# Antibody mutants against Fe2+ transport system protein A

The target is Fe2+ transport system protein A from Cyanophyceae.

Target sequence: MTEPSTGRGAALSGPRVESKDRLFMPLSQVPAGARVSIASLPSHPALQRRLQSMGVRPGVEVEVLRRGKPGGLLHLASGLLEFMLRPEHAAEMDVHLIGPH

Starting antibody Fv, numbered sequentially along each chain: VH: QVQLVESGGGVVRPGRSLRLSCAASGFTFLDYVMNWVRQAPGKGLEWVAYISASSLRIYYRDSVKGRFTISRDDSKNTLYLQMNSLRTEDTAVYYCARIPYPGDGDYRLPGGMDVWGLGTTVTVSS VL: DIVMTQSPLSLSVTPGEPASISCRSSQSVLLNNVFNMLDWYLQKPGHSPQLLIYLASKRASGVPDRFSGSGSGTEYTLKISRVEAEDVGVYYCMQSKKVPLTFGQGTKLEIK

Modelled complex:
């Protein structure tokens, strides 16, 4: 269950530029302090529904407040809502970096 | 039992300082967002300050920015409000209140201020 | 700032009768198209505020089911199906979508 949707191992985790003004990367690789817009959710239907029920869906902006130790949870915020996300789930979520840098 | 107890209020002249404390017990303090809310005599509720569980997000109402500092000591389960340069309009009962922090795996919905302290009175007068 | 406006500001109710309190926000308090970030609090005479309703419609632990909340976006309502003597106090709505967090002016509920 650790590699759920893709071969998105660490070797391919750097930013991908999809357009002239955007960085496109897995949420699991976003540094603390950065703001992003969710581009995609994990493919597993039950996990996707769970994230949507919490308000996590494409187009939503989130900030990475803190990264856990390796293998630990990501601490995120959307507005005043704060939540934790498992790194394996974040690895399956592509995001657009919006700043600050 | 879940409990918040404020202390440190008193009567002071304008321009002086006070430090309020809010002692928490009966719950895992570091998992909660904490707020200070005040109520002037005969008036409604007014939010003052917010500190996230991570302490990375701190917000103040505009009228207290630069004068008040919210902080927390998770090892002592205590929330603080350092109030400098006090003004007569700061006269109020000050409450601390917690907001549940959504957890991992068993994500809880965003919550309200589900537990409040009893309040501590701050009077600023000439 | 999001301004929260309550109506009425005072309400006198015969025991056993229903009561309704309105809260309007100057901007939508809907977060992520999912969460109406609107709470209701009761402050009984001489007491700290207590949470009644969060997320516009969810009852806090221990709150009787005669209390219900509804609404979306900019318009919210707290209803008490049958007012009891213990319900006396001042009711506040509060939004938590944006800082500063803001309360309504309060609605004083009294028994006739």
């Amino acid at each position: 269950m650790t590699e759920p949707s893709t071969g998105r191992g660490a070797a391919l985790s750097g930013p991908r530029v999809e357009s002239k003004d955007r960085l496109f990367m897995p949420l699991s690789q976003v540094p603390a302090g950065a703001r992003v817009s969710i581009a995609s959710l994990p493919s597993h239907p039950a996990l996707q529904r769970r994230l949507q029920s919490m308000g996590v869906r494409p187009g939503v902006e989130v900030e990475v407040l803190r990264r856990g130790k390796p293998g630990g949870l990501l601490h995120l915020a959307s507005g005043l809502l704060e939540f934790m996300l498992r790194p394996e789930h974040a690895a399956e979520m592509d995001v657009h970096l919006i700043g600050p840098h | 039992q879940v409990q918040l107890v404020e202390s440190g209020g008193g009567v002071v002249r304008p321009g002086r300082s006070l430090r309020l404390s809010c002692a928490a017990s009966g719950f895992t303090f570091l998992d909660y967002v904490m707020n200070w809310v005040r109520q002037a005599p005969g008036k409604g509720l007014e939010w003052v300050a917010y500190i996230s569980a991570s302490s990375l997000r701190i917000y103040y109402r505009d009228s207290v920015k630069g004068r008040f500092t919210i902080s927390r000591d998770d090892s002592k389960n205590t929330l603080y409000l350092q109030m400098n340069s006090l003004r007569t309009e700061d006269t109020a009962v000050y409450y601390c209140a917690r907001i549940p922090y959504p957890g991992d795996g068993d994500y809880r919905l965003p919550g309200g201020m589900d537990v409040w302290g009893l309040g501590t009175t701050v009077t600023v007068s000439s | 700032d999001i301004v929260m406006t309550q109506s009425p500001l005072s309400l006198s109710v015969t025991p056993g009768e229903p009561a309704s309190i309105s809260c309007r926000s100057s901007q939508s308090v809907l977060l992520n198209n999912v969460f109406n970030m609107l709470d209701w609090y009761l402050q009984k005479p001489g007491h700290s505020p207590q949470l009644l309703i969060y997320l516009a419609s969810k009852r806090a632990s221990g709150v009787p089911d005669r209390f219900s909340g509804s609404g979306s976006g900019t318009e919210y309502t707290l209803k008490i199906s049958r007012v009891e003597a213990e319900d006396v106090g001042v009711y506040y709505c509060m939004q938590s979508k944006k800082v500063p967090l803001t309360f309504g002016q309060g609605t004083k509920l009294e028994i006739k």

Every structure and binding outcome here comes from computation, not from experiment.

## VH Tyr107Arg / VL Asn32Gly

VH Tyr107Arg / VL Asn32Gly is predicted to be severely damaging. In the parent, VH Tyr107 rests against target Met54, while VL Asn32 lies against target Gly55 and Val60 and hydrogen-bonds to Ser78. The mutant cannot be placed reliably on the target. Losing an aromatic contact or a polar anchor could each be costly, but their effects cannot be separated here.

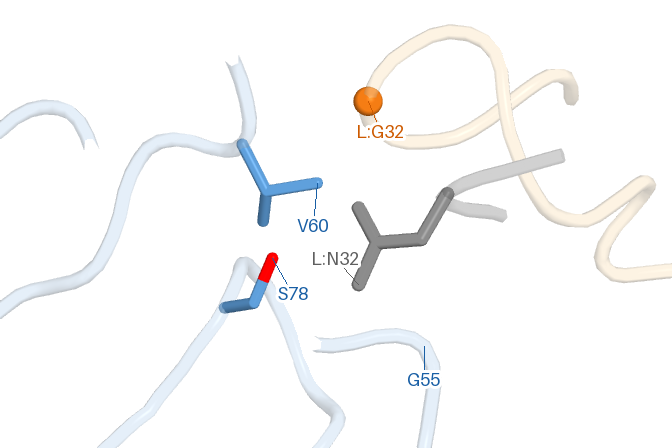
VL Asn32Gly, with the old side chain in gray, the new residue in orange, and target Gly55, Val60 and Ser78 in blue. Throughout, dashed lines are the polar contacts of just the one model drawn; the text counts only contacts that most of the models share.

## VH Tyr101Phe

With VH Tyr101Phe, the modelled interface improves. This CDR-H3 tyrosine hydrogen-bonds to target His75 and touches His75, Glu82 and Met84. Phenylalanine lacks the hydroxyl and gives up the bond, but keeps those neighbours and adds target Phe83. Elsewhere, VH Leu56 reaches target His75, and VH Tyr107 reaches target Arg50 and Leu85. Broader packing seems to outweigh the lost bond in this setting. The mutant becomes the parent.

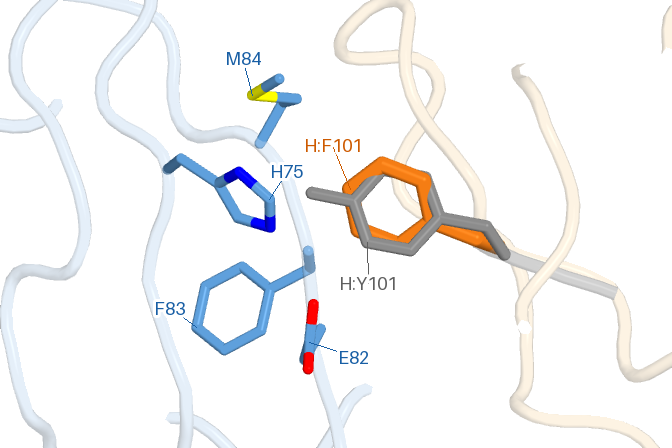
VH Tyr101Phe beside target His75, Glu82, Phe83 and Met84.

## VH Arg108Leu

The modelled interface deteriorates sharply with VH Arg108Leu. The CDR-H3 arginine only grazes target Met54, and the mutant yields no dependable bound structure. So faint a contact does not explain so large a loss, and the parent keeps its arginine.

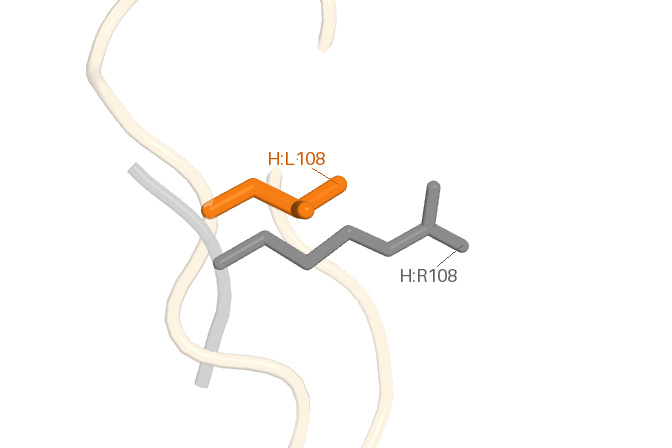
VH Arg108Leu, with no target residue near enough to draw.

## VH Leu109Ile

VH Leu109Ile is predicted to be damaging. Leucine brushes target Ser53, whereas isoleucine holds no lasting contact. VH Tyr50 also loses a hydrogen bond to target Glu82, and VH Phe101 parts from target Phe83 and Met84. Isoleucine branches closer to the backbone, which may alter how this version of CDR-H3 sits. The parent is unchanged.

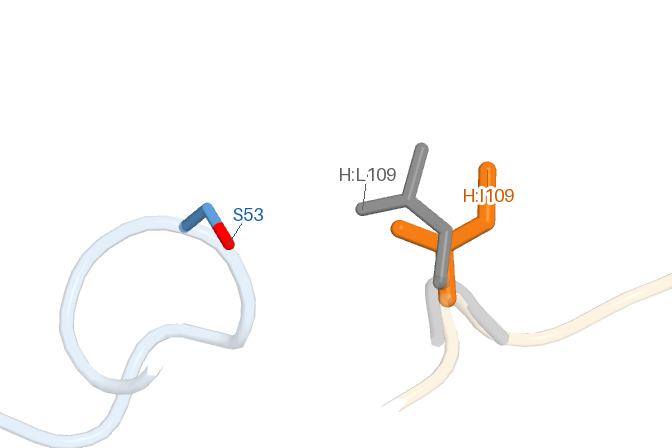
VH Leu109Ile near target Ser53.

## VH Pro102Arg / VH Leu109Ile

VH Pro102Arg / VH Leu109Ile is predicted to be advantageous, and both mutations are carried forward. The proline only skims target Glu82 and Met84, and the arginine finds no steady partner. The antibody shifts, however, and VH Ile109 settles against target Leu81, as does VH Tyr107. VH Asp106 gains a salt bridge to target Arg50, and the backbones of VH Arg108 and target Glu82 hydrogen-bond. In exchange, CDR-H2 gives up contacts with target His75, Leu80 and Glu82.

Since isoleucine alone harms the same parent, Pro102Arg makes the difference, perhaps by freeing the loop from proline's constraint. Whether it would help alone is untested.

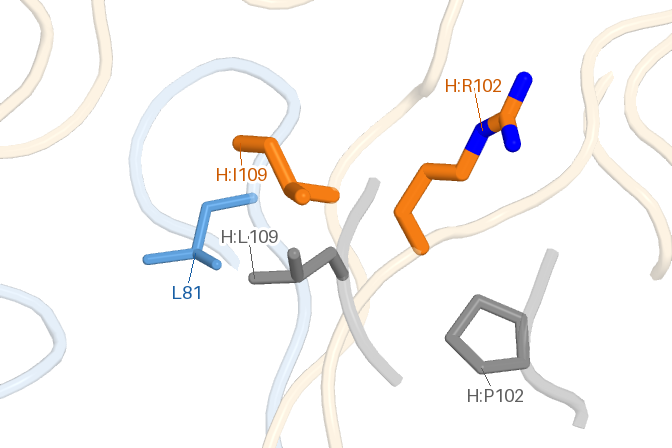
VH Pro102Arg / VH Leu109Ile with target Leu81, the old binder overlaid on the new pose.

## VH Asp106Phe / VL Leu31Gln

Under VH Asp106Phe / VL Leu31Gln, the modelled interface deteriorates. Phenylalanine trades the salt bridge and backbone hydrogen bond to target Arg50 for packing across target Leu47, Arg50, Leu51, Met54 and Leu85, plus a backbone bond to Met84. In CDR-L1, glutamine replaces glancing contacts with a hydrogen bond to the backbone of target Ser78. These gains do not account for the result: more contacts need not mean a better interface. Neither mutation is kept.

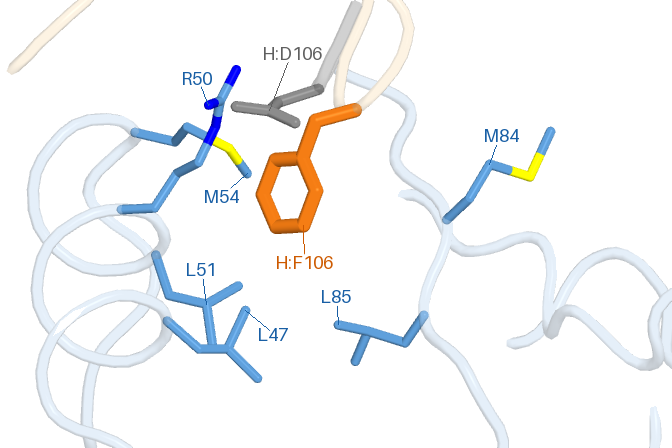
VH Asp106Phe among target Leu47, Arg50, Leu51, Met54, Met84 and Leu85.

## VH Phe101Tyr / VH Asp106Ser

The modelled interface improves with VH Phe101Tyr / VH Asp106Ser, giving a new parent. The restored tyrosine touches target Glu82 more lightly than phenylalanine does. Serine drops the salt bridge to target Arg50 but retains the packing and backbone hydrogen bond. Meanwhile, VH Arg108 gains a salt bridge to target Glu82, and VH Arg57 meets target Leu80. Neither mutation can be credited alone, though a negative charge at VH 106 appears dispensable.

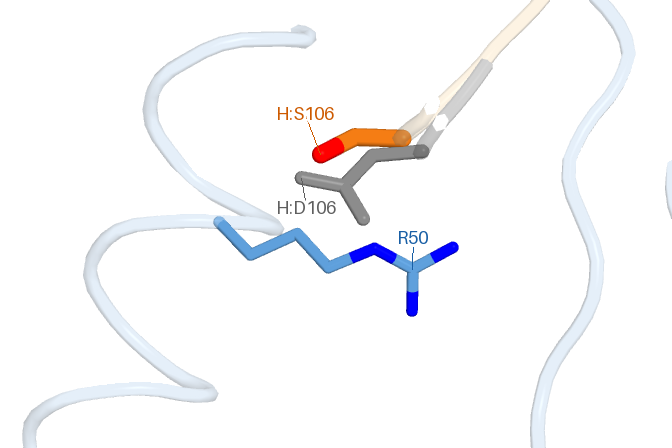
VH Asp106Ser next to target Arg50.

## VH Tyr107Leu / VH Ile109Gly

VH Tyr107Leu / VH Ile109Gly is predicted to be highly damaging. Both parent residues lean on target Leu81, and neither replacement does. In a shifted pose, leucine engages target Arg50, Leu51 and Met54, while glycine makes only faint contacts. VH Tyr50 and Arg57 also leave target Leu80. New hydrogen bonds to target Glu82 apparently cannot make up for the disturbed hydrophobic packing.

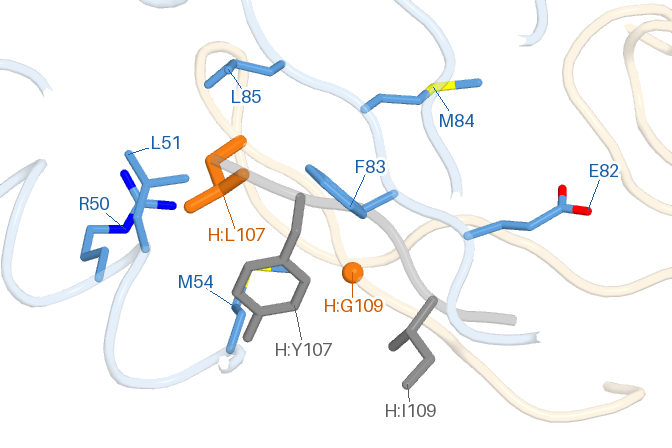
VH Tyr107Leu / VH Ile109Gly with target Arg50, Leu51, Met54 and Glu82 through Leu85, the old binder overlaid on the new pose.

## VH Pro110Ser

VH Pro110Ser makes the modelled interface deteriorate greatly. This CDR-H3 proline sits against target Leu80. Serine instead contacts target Glu82 and hydrogen-bonds to its backbone. Proline offers both a nonpolar ring and a restricted backbone, and the new polar bonds probably replace neither.

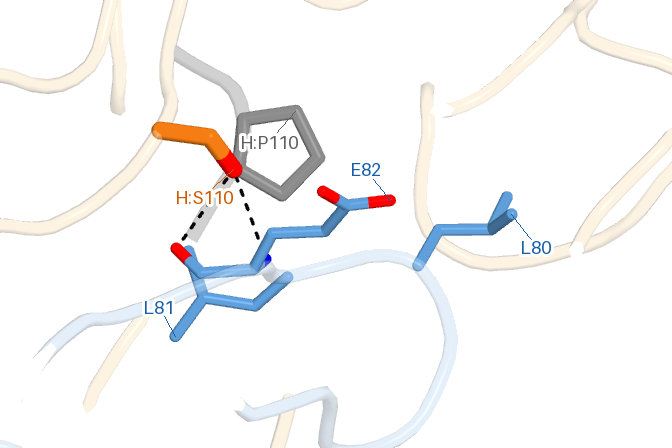
VH Pro110Ser with target Leu80, Leu81 and Glu82, the old binder overlaid on the new pose.

## VH Arg57His

In CDR-H2, VH Arg57His is predicted to be damaging. Arginine forms a salt bridge with target Glu63, hydrogen-bonds to the Gly79 backbone, and lies along Leu65 and Leu80. Histidine preserves only the leucine contacts. Shorter and mostly uncharged, it seems unable to do the polar half of the job, despite gains elsewhere.

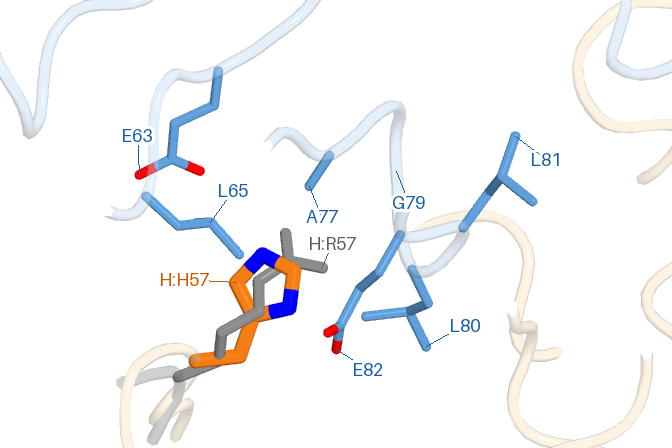
VH Arg57His amid target residues including Glu63, Leu65, Gly79 and Leu80.

## VH Arg57His / VH Pro110Ile

With VH Arg57His / VH Pro110Ile, the modelled interface deteriorates steeply. Both parent residues touch target Leu80, but the mutant's placement is too uncertain to assign contacts. The loss exceeds that from histidine alone, suggesting that a hydrophobic side chain is not enough at VH 110 and that proline's shape matters.

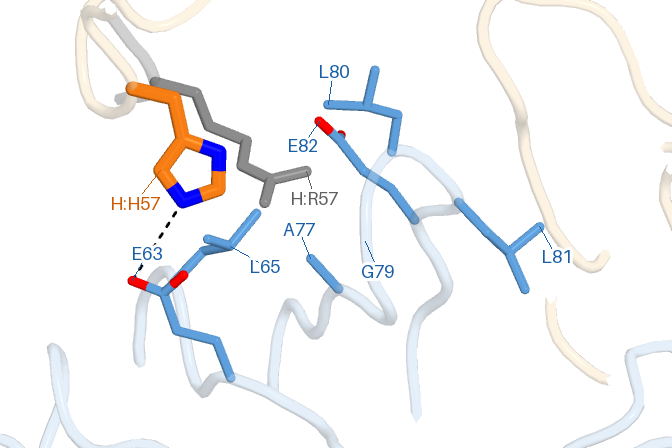
VH Arg57His with target Glu63, Leu65, Ala77 and Gly79 through Glu82.

## VH Ile109Tyr

VH Ile109Tyr is predicted to be very damaging. Like isoleucine, tyrosine contacts target Leu81. VH Tyr101 even gains a hydrogen bond to target Glu82, and VH Tyr107 reaches target Phe83. The contacts leave the outcome unexplained, although a bulky ring may fit this spot poorly.

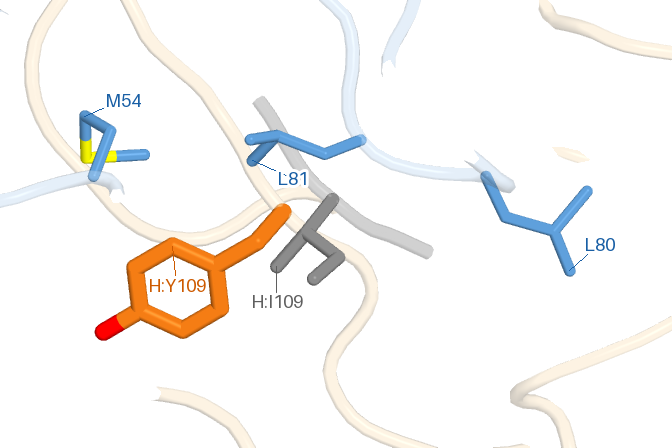
VH Ile109Tyr beside target Met54, Leu80 and Leu81.

## VL Asn33Asp

VL Asn33Asp is predicted to be tolerated, with essentially no change. The CDR-L1 asparagine scarcely reaches target Arg57, while aspartate lies against it and forms a salt bridge. The cost of pulling water away from the charges may cancel their attraction. The mutation is not carried forward.

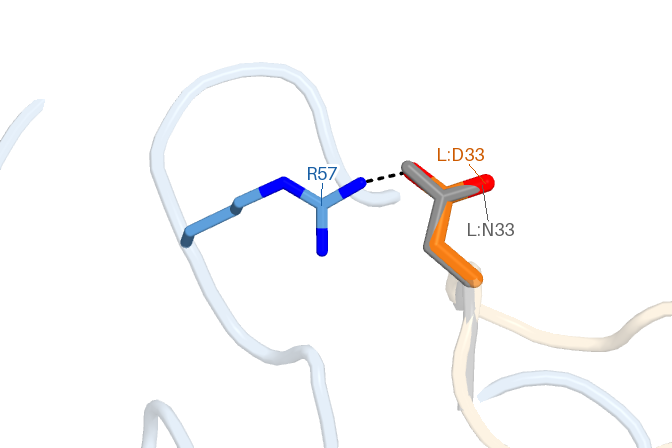
VL Asn33Asp next to target Arg57.

## VH Arg108Gly

A large deterioration of the modelled interface follows VH Arg108Gly. Glycine maintains the backbone hydrogen bond with target Glu82 but loses arginine's packing and salt bridge there. VH Ser106 also loses its backbone bond to target Arg50. The side chain therefore seems important, possibly for the loop's shape as well as for charge pairing.

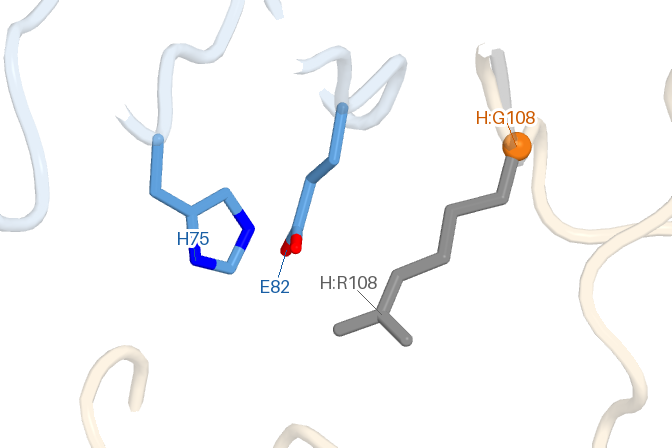
VH Arg108Gly near target His75 and Glu82.

## VH Tyr107His / VH Ile109Arg

The pair VH Tyr107His / VH Ile109Arg is predicted to be strongly damaging. Histidine stays on target Met54 but leaves Leu81, and arginine, replacing another partner of Leu81, finds no stable contact. The backbone bonds from VH Ser106 to target Arg50 and from VH Arg108 to target Glu82 also disappear. More polar side chains probably suit this greasy patch badly, though the blame cannot be divided.

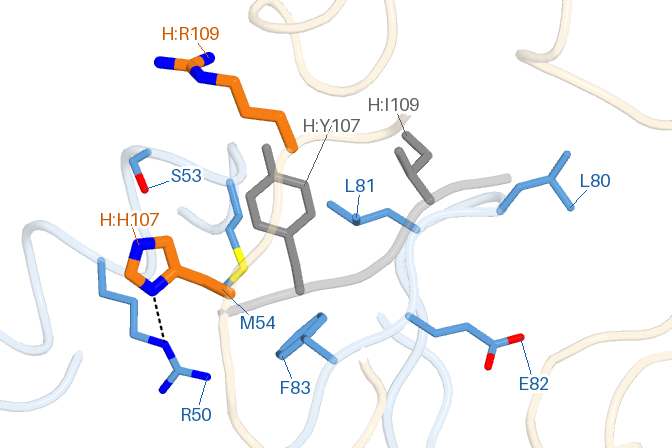
VH Tyr107His / VH Ile109Arg with target Arg50, Ser53, Met54 and Leu80 through Phe83.

## VH Arg108Tyr / VL Phe35Val

The modelled interface deteriorates severely with VH Arg108Tyr / VL Phe35Val. Tyrosine touches target Met84 in place of arginine's bonds to Glu82. In CDR-L1, phenylalanine spans target Met54 and Leu81, but the smaller valine reaches only Met54. The antibody moves, and VH Tyr50 and Arg57 come off target Leu80. Either mutation could contribute, and neither is retained.

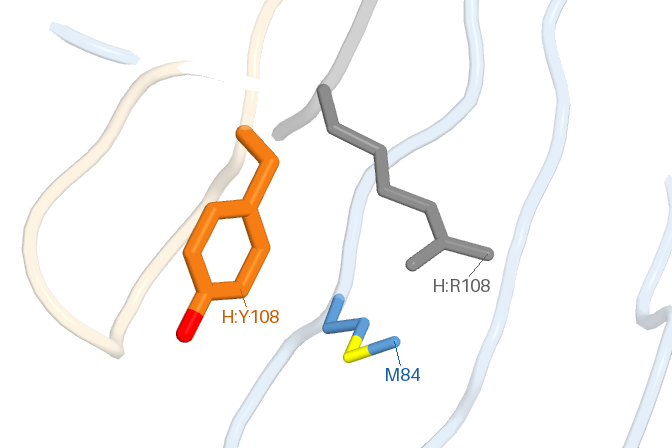
VH Arg108Tyr with target Met84, the old binder overlaid on the new pose.

## The final design and what the target wants

The best design in the series is the parent produced by VH Phe101Tyr / VH Asp106Ser. It differs from the start by VH Pro102Arg / VH Asp106Ser / VH Leu109Ile, since VH 101 is tyrosine again. Its interface is modelled with confidence and is greatly improved over the starting one.

Final sequences: VH: QVQLVESGGGVVRPGRSLRLSCAASGFTFLDYVMNWVRQAPGKGLEWVAYISASSLRIYYRDSVKGRFTISRDDSKNTLYLQMNSLRTEDTAVYYCARIPYRGDGSYRIPGGMDVWGLGTTVTVSS VL: DIVMTQSPLSLSVTPGEPASISCRSSQSVLLNNVFNMLDWYLQKPGHSPQLLIYLASKRASGVPDRFSGSGSGTEYTLKISRVEAEDVGVYYCMQSKKVPLTFGQGTKLEIK

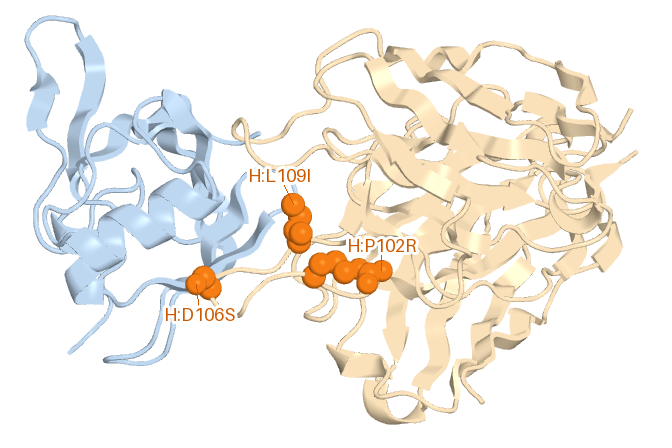
The whole final complex, with the target pale blue, the antibody pale orange, and side chains that differ from the start as orange spheres.

The predictions favor nonpolar cover for target Leu80, Leu81 and the helix residue Met54. VH Tyr50 and Pro110 meet Leu80, VH Ile109 meets Leu81, and the aromatic rings of VH Tyr107 and VL Phe35 bridge Leu81 and Met54. The isoleucine is favored only alongside VH Arg102, which has no steady target contact itself.

Around this patch, they favor specific polar anchors: arginine at VH 57 for target Glu63 and Gly79, and arginine at VH 108 for the strand residue Glu82. A small serine at VH 106 suffices beside target Arg50, while VL Asn32 hydrogen-bonds to target Met54, Arg57 and Ser78.

The predictions disfavor replacing VH Arg57, Arg108 or Pro110, putting tyrosine at VH 109, and combinations that strip packing from target Leu81. Extra hydrogen bonds or salt bridges do not by themselves promise better predicted binding.